User: The target is UPF0102 protein A3F87_01525, from unclassified Candidatus Omnitrophota: MGNKELGDLGEKHAARSLVLKGYSLLARKFRCRFGEIDIIALDKGTLVFIEVRSRSDEEYGLPYETINHRKRQHIRRVATAFQMKYGLLDHDSRFDCVSVIFDKNGNLKDMELIKDAFWS
The starting nanobody is: EVQLVESGGGLVQPGGSLRLSCAASGFTFSDYNMAWFRQAPGKEREFVAESFFSGAVLYGASVVGRFTMSRDDSKNTVYLQMNSLRAEDTAVYYCAAKDYIDSEGDYDYWGQGTLVTVSS

The predicted pose of the binder on its target:
């Protein structure tokens, strides 16, 4: 299974899990010139920008600790573009991460939601 | 041919209410996020509300708590209930539509607008 296919599958699982946890999805794969955000949603009125990290269990590392500084800068710029589009720069917002782990056959093995994941 | 036709605008006193409608045709309505924008003379267009494919609704800060957006997929129509109207709500109100899969760029379709005048 290729990396793109694994990432797409992980995003689908993450989207479903977020809905079951009470999130209301606003966008998937929101893109601008600075990059993309995998999922944008509302969680009890808070605007949430969500990065999905998909892996096989042989490649598993620390989920949100591997999001490097450059990637975080790009995600913040894309989030700002979304907020500017809707006039929401002062709206309560946060960044979450969903870690999705698959076995060799592509079956879901584990999934974890980390709220406020951009602390380091 | 895609059409978005707004109606329900008019003259109203401060504190009053109006209900706007936007009838859509020419596309699969359930595949689109539907939005309201407004533009007062000499001002930039301002986001008012958007009804997302998920059922979530996002409101602009200047109207939250006073305006309610709803959609009726059986009639291909969105509504904007505007309560506690103020002079600064005077504007031409536009309906807009965007395919929920395409996360980039401007809205695909715009209506011609309906005028709301709130006399002080």
């Amino acid at each position: 299974m290729g990396n793109k296919e694994l990432g797409d599958l992980g995003e689908k699982h993450a989207a479903r899990s977020l809905v079951l946890k009470g999130y209301s999805l606003l966008a998937r794969k929101f893109r601008c010139r600075f990059g993309e955000i995998d999922i944008i949603a509302l969680d009890k009125g808070t605007l949430v920008f969500i990065e999905v990290r998909s892996r096989s269990d042989e490649e598993y590392g620390l989920p949100y600790e591997t999001i490097n500084h450059r990637k975080r800068q790009h995600i913040r710029r894309v989030a700002t573009a979304f907020q500017m589009k809707y006039g929401l720069l002062d709206h309560d917002s946060r960044f979450d991460c969903v870690s999705v782990i698959f076995d060799k056959n592509g079956n879901l093995k584990d999934m974890e939601l980390i709220k406020d994941a951009f602390w380091s | 041919e895609v059409q978005l036709v707004e109606s329900g605008g008019g003259l109203v006193q401060p504190g009053g209410s109006l209900r706007l409608s936007c009838a859509a045709s020419g596309f699969t309505f359930s595949d689109y996020n539907m939005a309201w924008f407004r533009q007062a003379p000499g001002k930039e267009r301002e986001f008012v509300a958007e009804s997302f494919f998920s059922g979530a609704v996002l409101y602009g800060a200047s109207v939250v708590g006073r305006f309610t957006m709803s959609r009726d997929d059986s009639k291909n129509t969105v509504y904007l209930q505007m309560n506690s109207l103020r002079a600064e709500d005077t504007a031409v109100y536009y309906c807009a539509a965007k395919d929920y899969i395409d996360s980039e760029g401007d809205y695909d379709y715009w209506g011609q607008g309906t005028l709301v005048t709130v006399s002080s």
How does it sit on the target?

Advisor: Binder F47, E50, F52 and L58 gather around target Y86, with E50 hydrogen-bonding to it. In CDR2, F52, F53 and S54 lie along the target strand carrying L25 and L26, while CDR3 reaches target K29 to R31 and the helical K85. Numbering is sequential along each chain, not by an antibody scheme. All structures and binding effects here come from computation rather than measurement.

User: What do S54->E and L58->E do?

Advisor: Predicted affinity decreases. S54 hydrogen-bonds to the backbone of target L25, and L58 rests against target Y86 and L88. The variant cannot be placed reliably, but charges plausibly suit these largely nonpolar neighbours poorly.

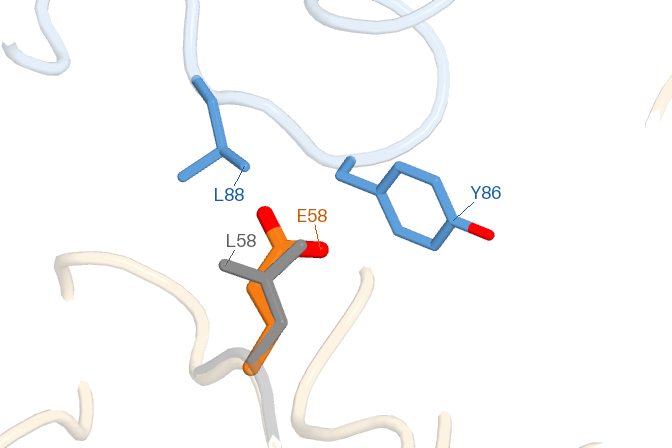
L58->E is overlaid on the earlier pose, with the old side chain gray, the new one orange, and target Y86 and L88 blue. Throughout, dashed lines are the polar contacts of just the one model drawn; the discussion ignores those that don't recur across predictions.

User: And V57->I with Y59->F?

Advisor: Predicted affinity is essentially unchanged, so the starting design stays. Before and after, these positions only graze target L42 and L88, respectively. Elsewhere, binder D102 gains contacts with target F30, K85 and Y86, while binder S103 loses its hold on K29 to R31.

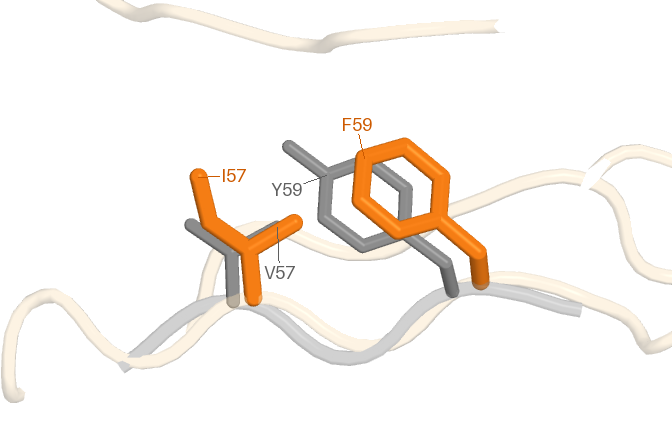
V57->I and Y59->F are shown with no target residue close enough to draw.

User: What about F52->W?

Advisor: The modelled interaction gets weaker. F52 fits against target L26 and Y86; tryptophan may be too bulky there, though its placement is uncertain.

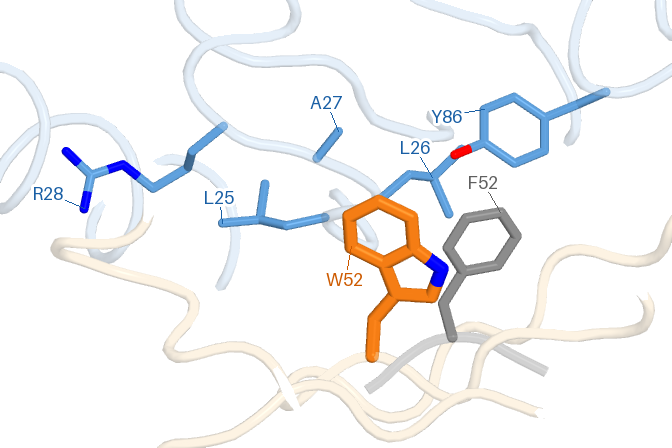
F52->W is shown with target L25 to R28 and Y86.

User: And F52->Y?

Advisor: This is also expected to be a weaker binder. No dependable pose emerges, but the added hydroxyl may fit poorly where phenylalanine meets target L26 and Y86.

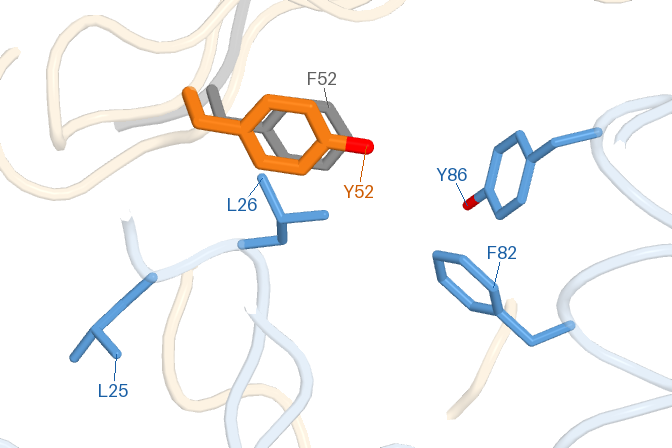
F52->Y appears beside target L25, L26, F82 and Y86.

User: How about Y100->S with I101->S?

Advisor: The predicted effect is positive, making this the best design so far. Neither CDR3 position touches the target steadily, before or after. Binder Y107 stops packing against target K85, and binder K98 comes near that like charge, so the contacts do not explain the gain.

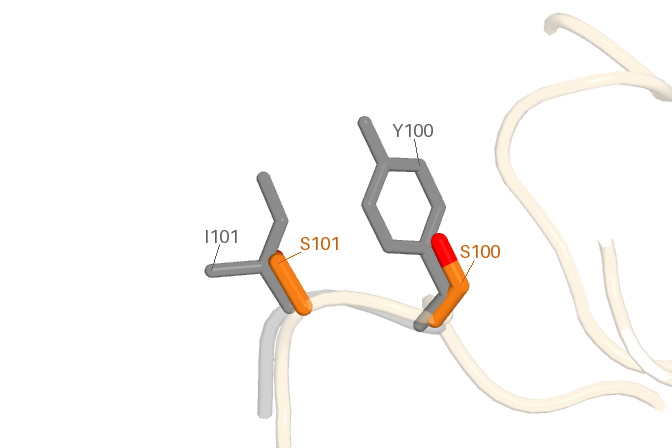
Y100->S and I101->S are shown with no target residue within drawing range.

User: What happens with L58->I and E104->K?

Advisor: Predicted affinity decreases. In the best design so far, L58 nestles among target L26, L42, F82, Y86 and L88, and E104 lies against target R31. The variant's pose is unresolved; altered branching at 58 or repulsion between lysine and R31 could be responsible.

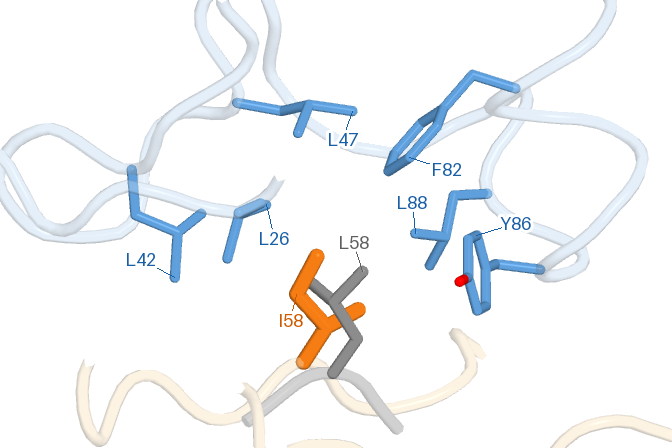
L58->I is shown among target L26, L42, L47, F82, Y86 and L88.

User: And E50->A with S54->D?

Advisor: The modelled interaction gets much weaker, with no trustworthy pose. Alanine cannot keep E50's hydrogen bond to target Y86, and aspartate brings charge to where S54 meets target L25. Either could matter.

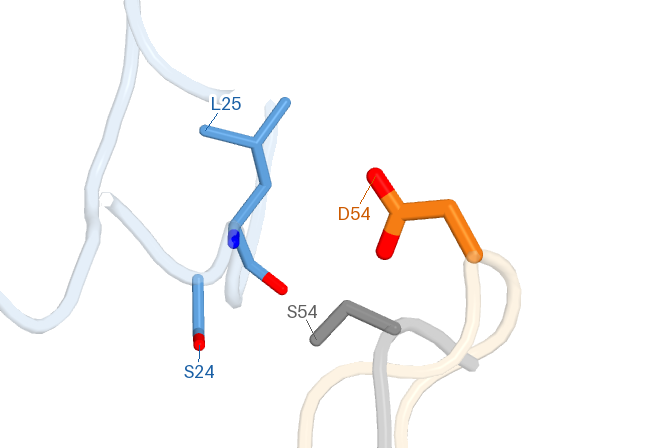
S54->D appears with target S24 and L25.

User: What does L58->F do?

Advisor: Predicted affinity decreases sharply, so leucine stays. Phenylalanine has no reliable placement to compare with leucine's fit in the target's hydrophobic patch around F82 and Y86. This design may not accommodate the larger ring.

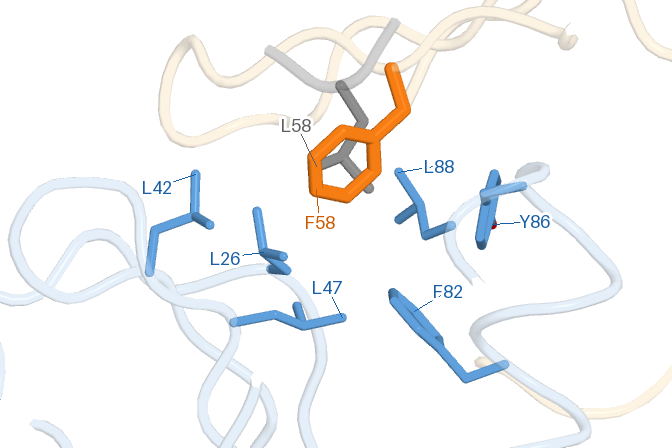
L58->F is shown among target L26, L42, L47, F82, Y86 and L88.

User: How about E104->T with G105->L?

Advisor: The modelled interaction gets much stronger, and both mutations carry forward. T104 only brushes target F30 and R31, giving up glutamate's packing on R31. Where glycine hardly reaches target K85, L105 packs against F30 and K85 and hydrogen-bonds to K85 through its backbone. Binder F37 also meets K85, and S103 pairs backbones with target R31. Leucine's added nonpolar surface is a plausible cause, though neither mutation is tested alone.

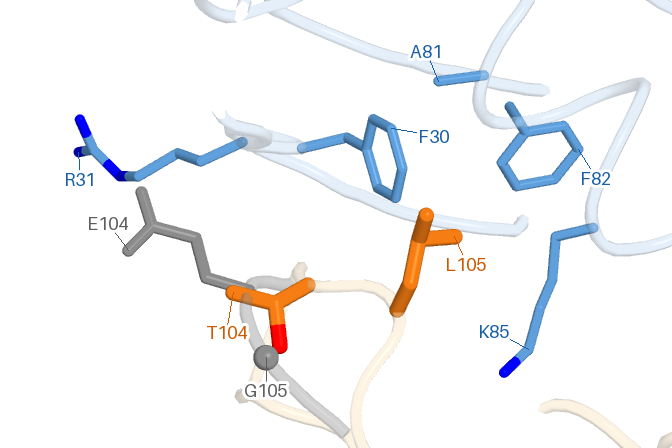
E104->T and G105->L are shown with target F30, R31, A81, F82 and K85, the old binder overlaid on the new pose.

User: And F53->A with Y107->F?

Advisor: The predicted effect is strongly negative, and the pose is uncertain. F53 covers target L25 and L26, whereas Y107 only skims K85 and Y86. Losing the ring at 53 seems the likelier cause, but the effects are not separated.

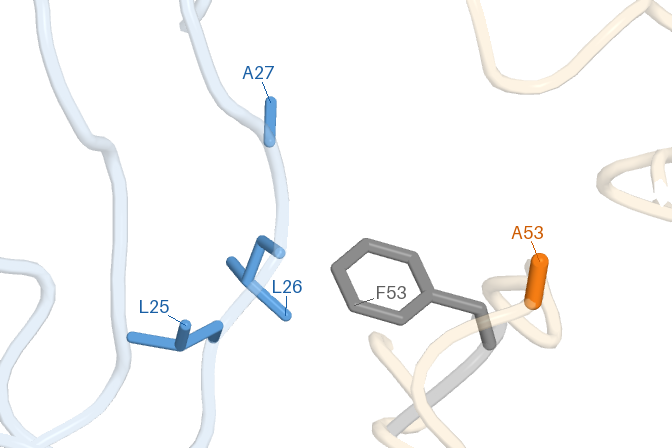
F53->A appears beside target L25, L26 and A27.

User: What about K98->Q?

Advisor: Predicted affinity increases, giving a new best design so far. Lysine lightly touches target Y86, and glutamine lightly touches K85. Elsewhere, binder N33 hydrogen-bonds to the backbone of target L26, S100 pairs backbones with target R28, and D102 forms a salt bridge with target R31. Binder F37 loses K85, and L58 loses F82 and L88. Removing a positive charge may help CDR3 settle against this basic surface.

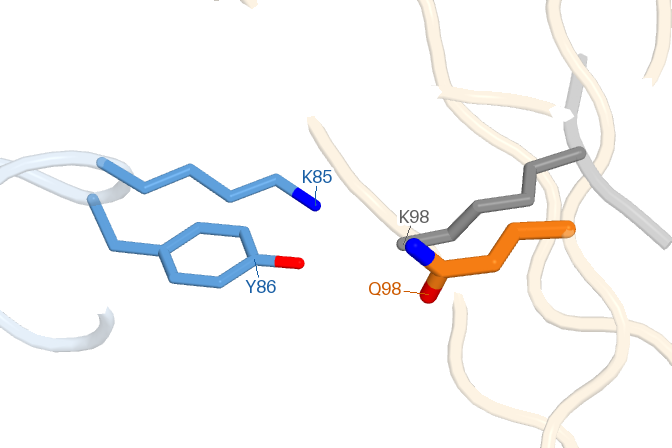
K98->Q is shown with target K85 and Y86.

User: What comes of F52->L with S100->Y?

Advisor: This is expected to be a far weaker binder, and it cannot be positioned with confidence. Leucine removes the aromatic ring against target L26 and Y86, while tyrosine may disrupt the small serine's hydrogen bonds with target R28.

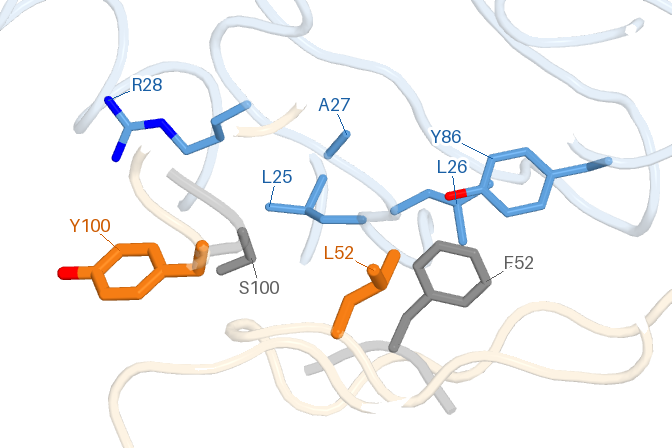
F52->L and S100->Y appear with target L25 to R28 and Y86.

User: And S54->D with D106->E?

Advisor: Predicted affinity decreases greatly. D54 keeps serine's contacts with target L25 but loses S24, and E106 gives up a marginal contact with target K85. Binder F53 also leaves target L26, and Y107 loses its hydrogen bond to K85.

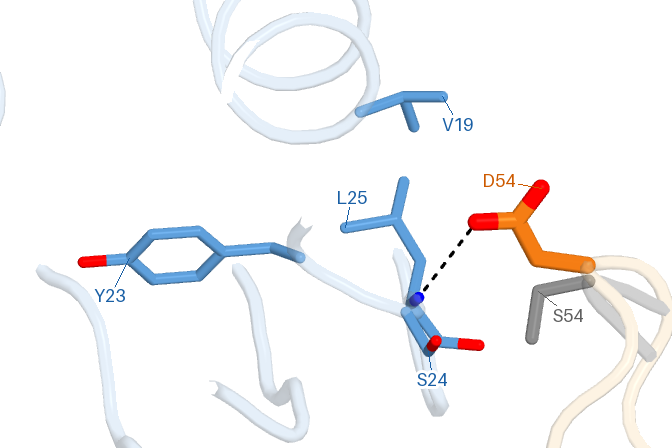
S54->D is shown with target V19, Y23, S24 and L25.

User: What does S54->D do alone?

Advisor: The predicted effect is again strongly negative, so this mutation suffices for a large loss. The hydrogen bond to target L25's backbone survives, but packing against S24 goes. A carboxylate is probably costly to strip of water so close to the strand.

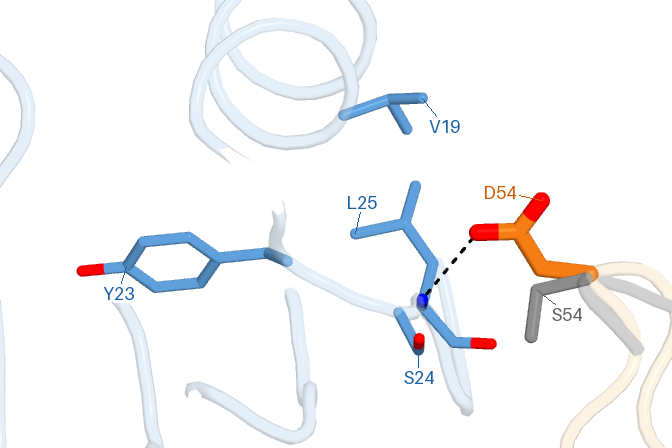
S54->D appears beside target V19, Y23, S24 and L25.

User: How about S54->N with Y107->I?

Advisor: The modelled interaction gets far weaker, leaving no clear pose. Asparagine may crowd serine's place beside target S24 and L25, and isoleucine cannot reproduce Y107's ring packing and hydrogen bond with target K85.

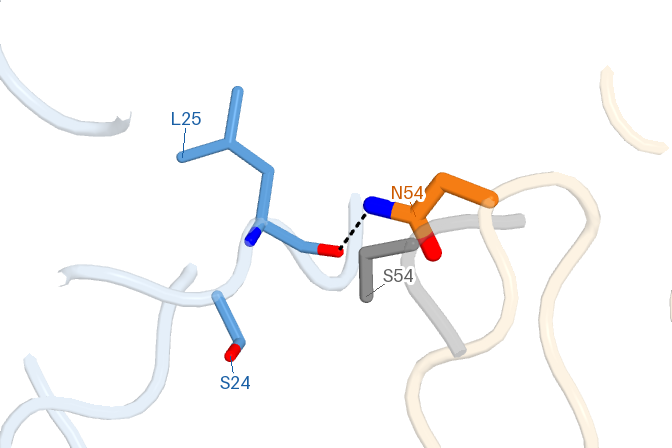
S54->N is shown with target S24 and L25.

User: And F53->Y with S103->D?

Advisor: Predicted affinity decreases steeply. Y53 gains a hydrogen bond to target R28 but loses L26. D103 keeps the backbone pairing with target K29 and R31, adding packing on A27 and F30 and a salt bridge to K85, while binder Y107 loses its hydrogen bond to K85. The new polar contacts may not repay what they displace.

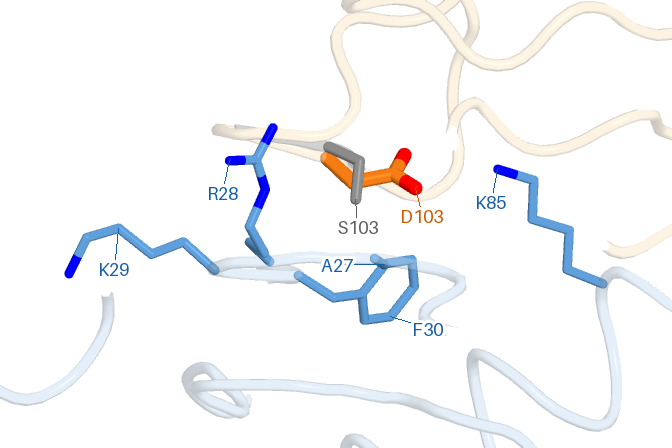
S103->D appears with target A27 to F30 and K85.

User: What does L58->F do in the best design so far?

Advisor: The modelled interaction gets stronger, and the mutation is kept. Here leucine packs only against target Y86, whereas phenylalanine also reaches L26, L42, F82 and L88. The same mutation is strongly unfavorable before E104->T, G105->L and K98->Q, so those changes may shift the binder enough to make room for the ring.

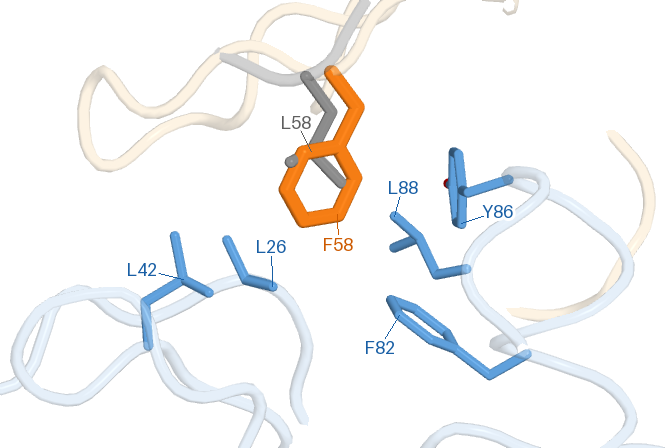
L58->F is shown among target L26, L42, F82, Y86 and L88.

User: Which design is best overall?

Advisor: It carries L58->F, K98->Q, Y100->S, I101->S, E104->T and G105->L, and is expected to be a much stronger binder than the start, with a confidently modelled interface.
Its sequence is: EVQLVESGGGLVQPGGSLRLSCAASGFTFSDYNMAWFRQAPGKEREFVAESFFSGAVFYGASVVGRFTMSRDDSKNTVYLQMNSLRAEDTAVYYCAAQDSSDSTLDYDYWGQGTLVTVSS

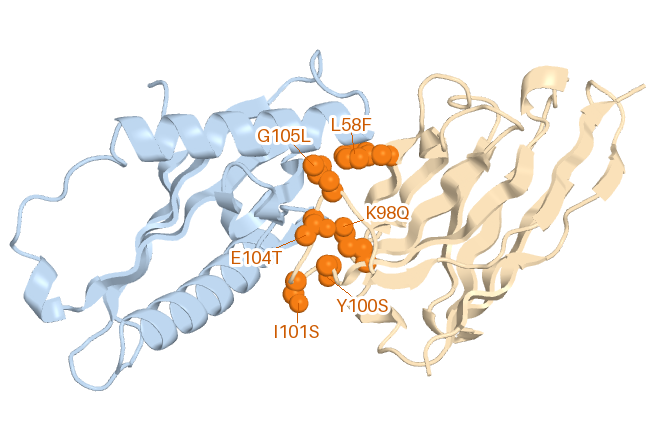
The final complex shows the target in pale blue and the binder in pale orange, with mutated side chains as orange spheres.

User: What does this target want from a binder?

Advisor: The predictions favor phenylalanines at binder 52 and 53 over target L25, L26 and Y86, with F47 and the hydrogen-bonding E50 also meeting Y86. Position 54 suits a small, neutral serine against the target strand. Position 58 needs a hydrophobic side chain, leucine or phenylalanine depending on the accompanying CDR3.

In CDR3, they favor neutral glutamine at 98, serines at 100 and 103 pairing backbones with target R28 and R31, and D102 countering R31's charge. Binder L105 covers target F30 and K85, and Y107 hydrogen-bonds to K85.

They disfavor aspartate at 54 and tryptophan or tyrosine at 52. Paired mutations also suggest caution with charge at 58 and with replacing E50, F53 or Y107.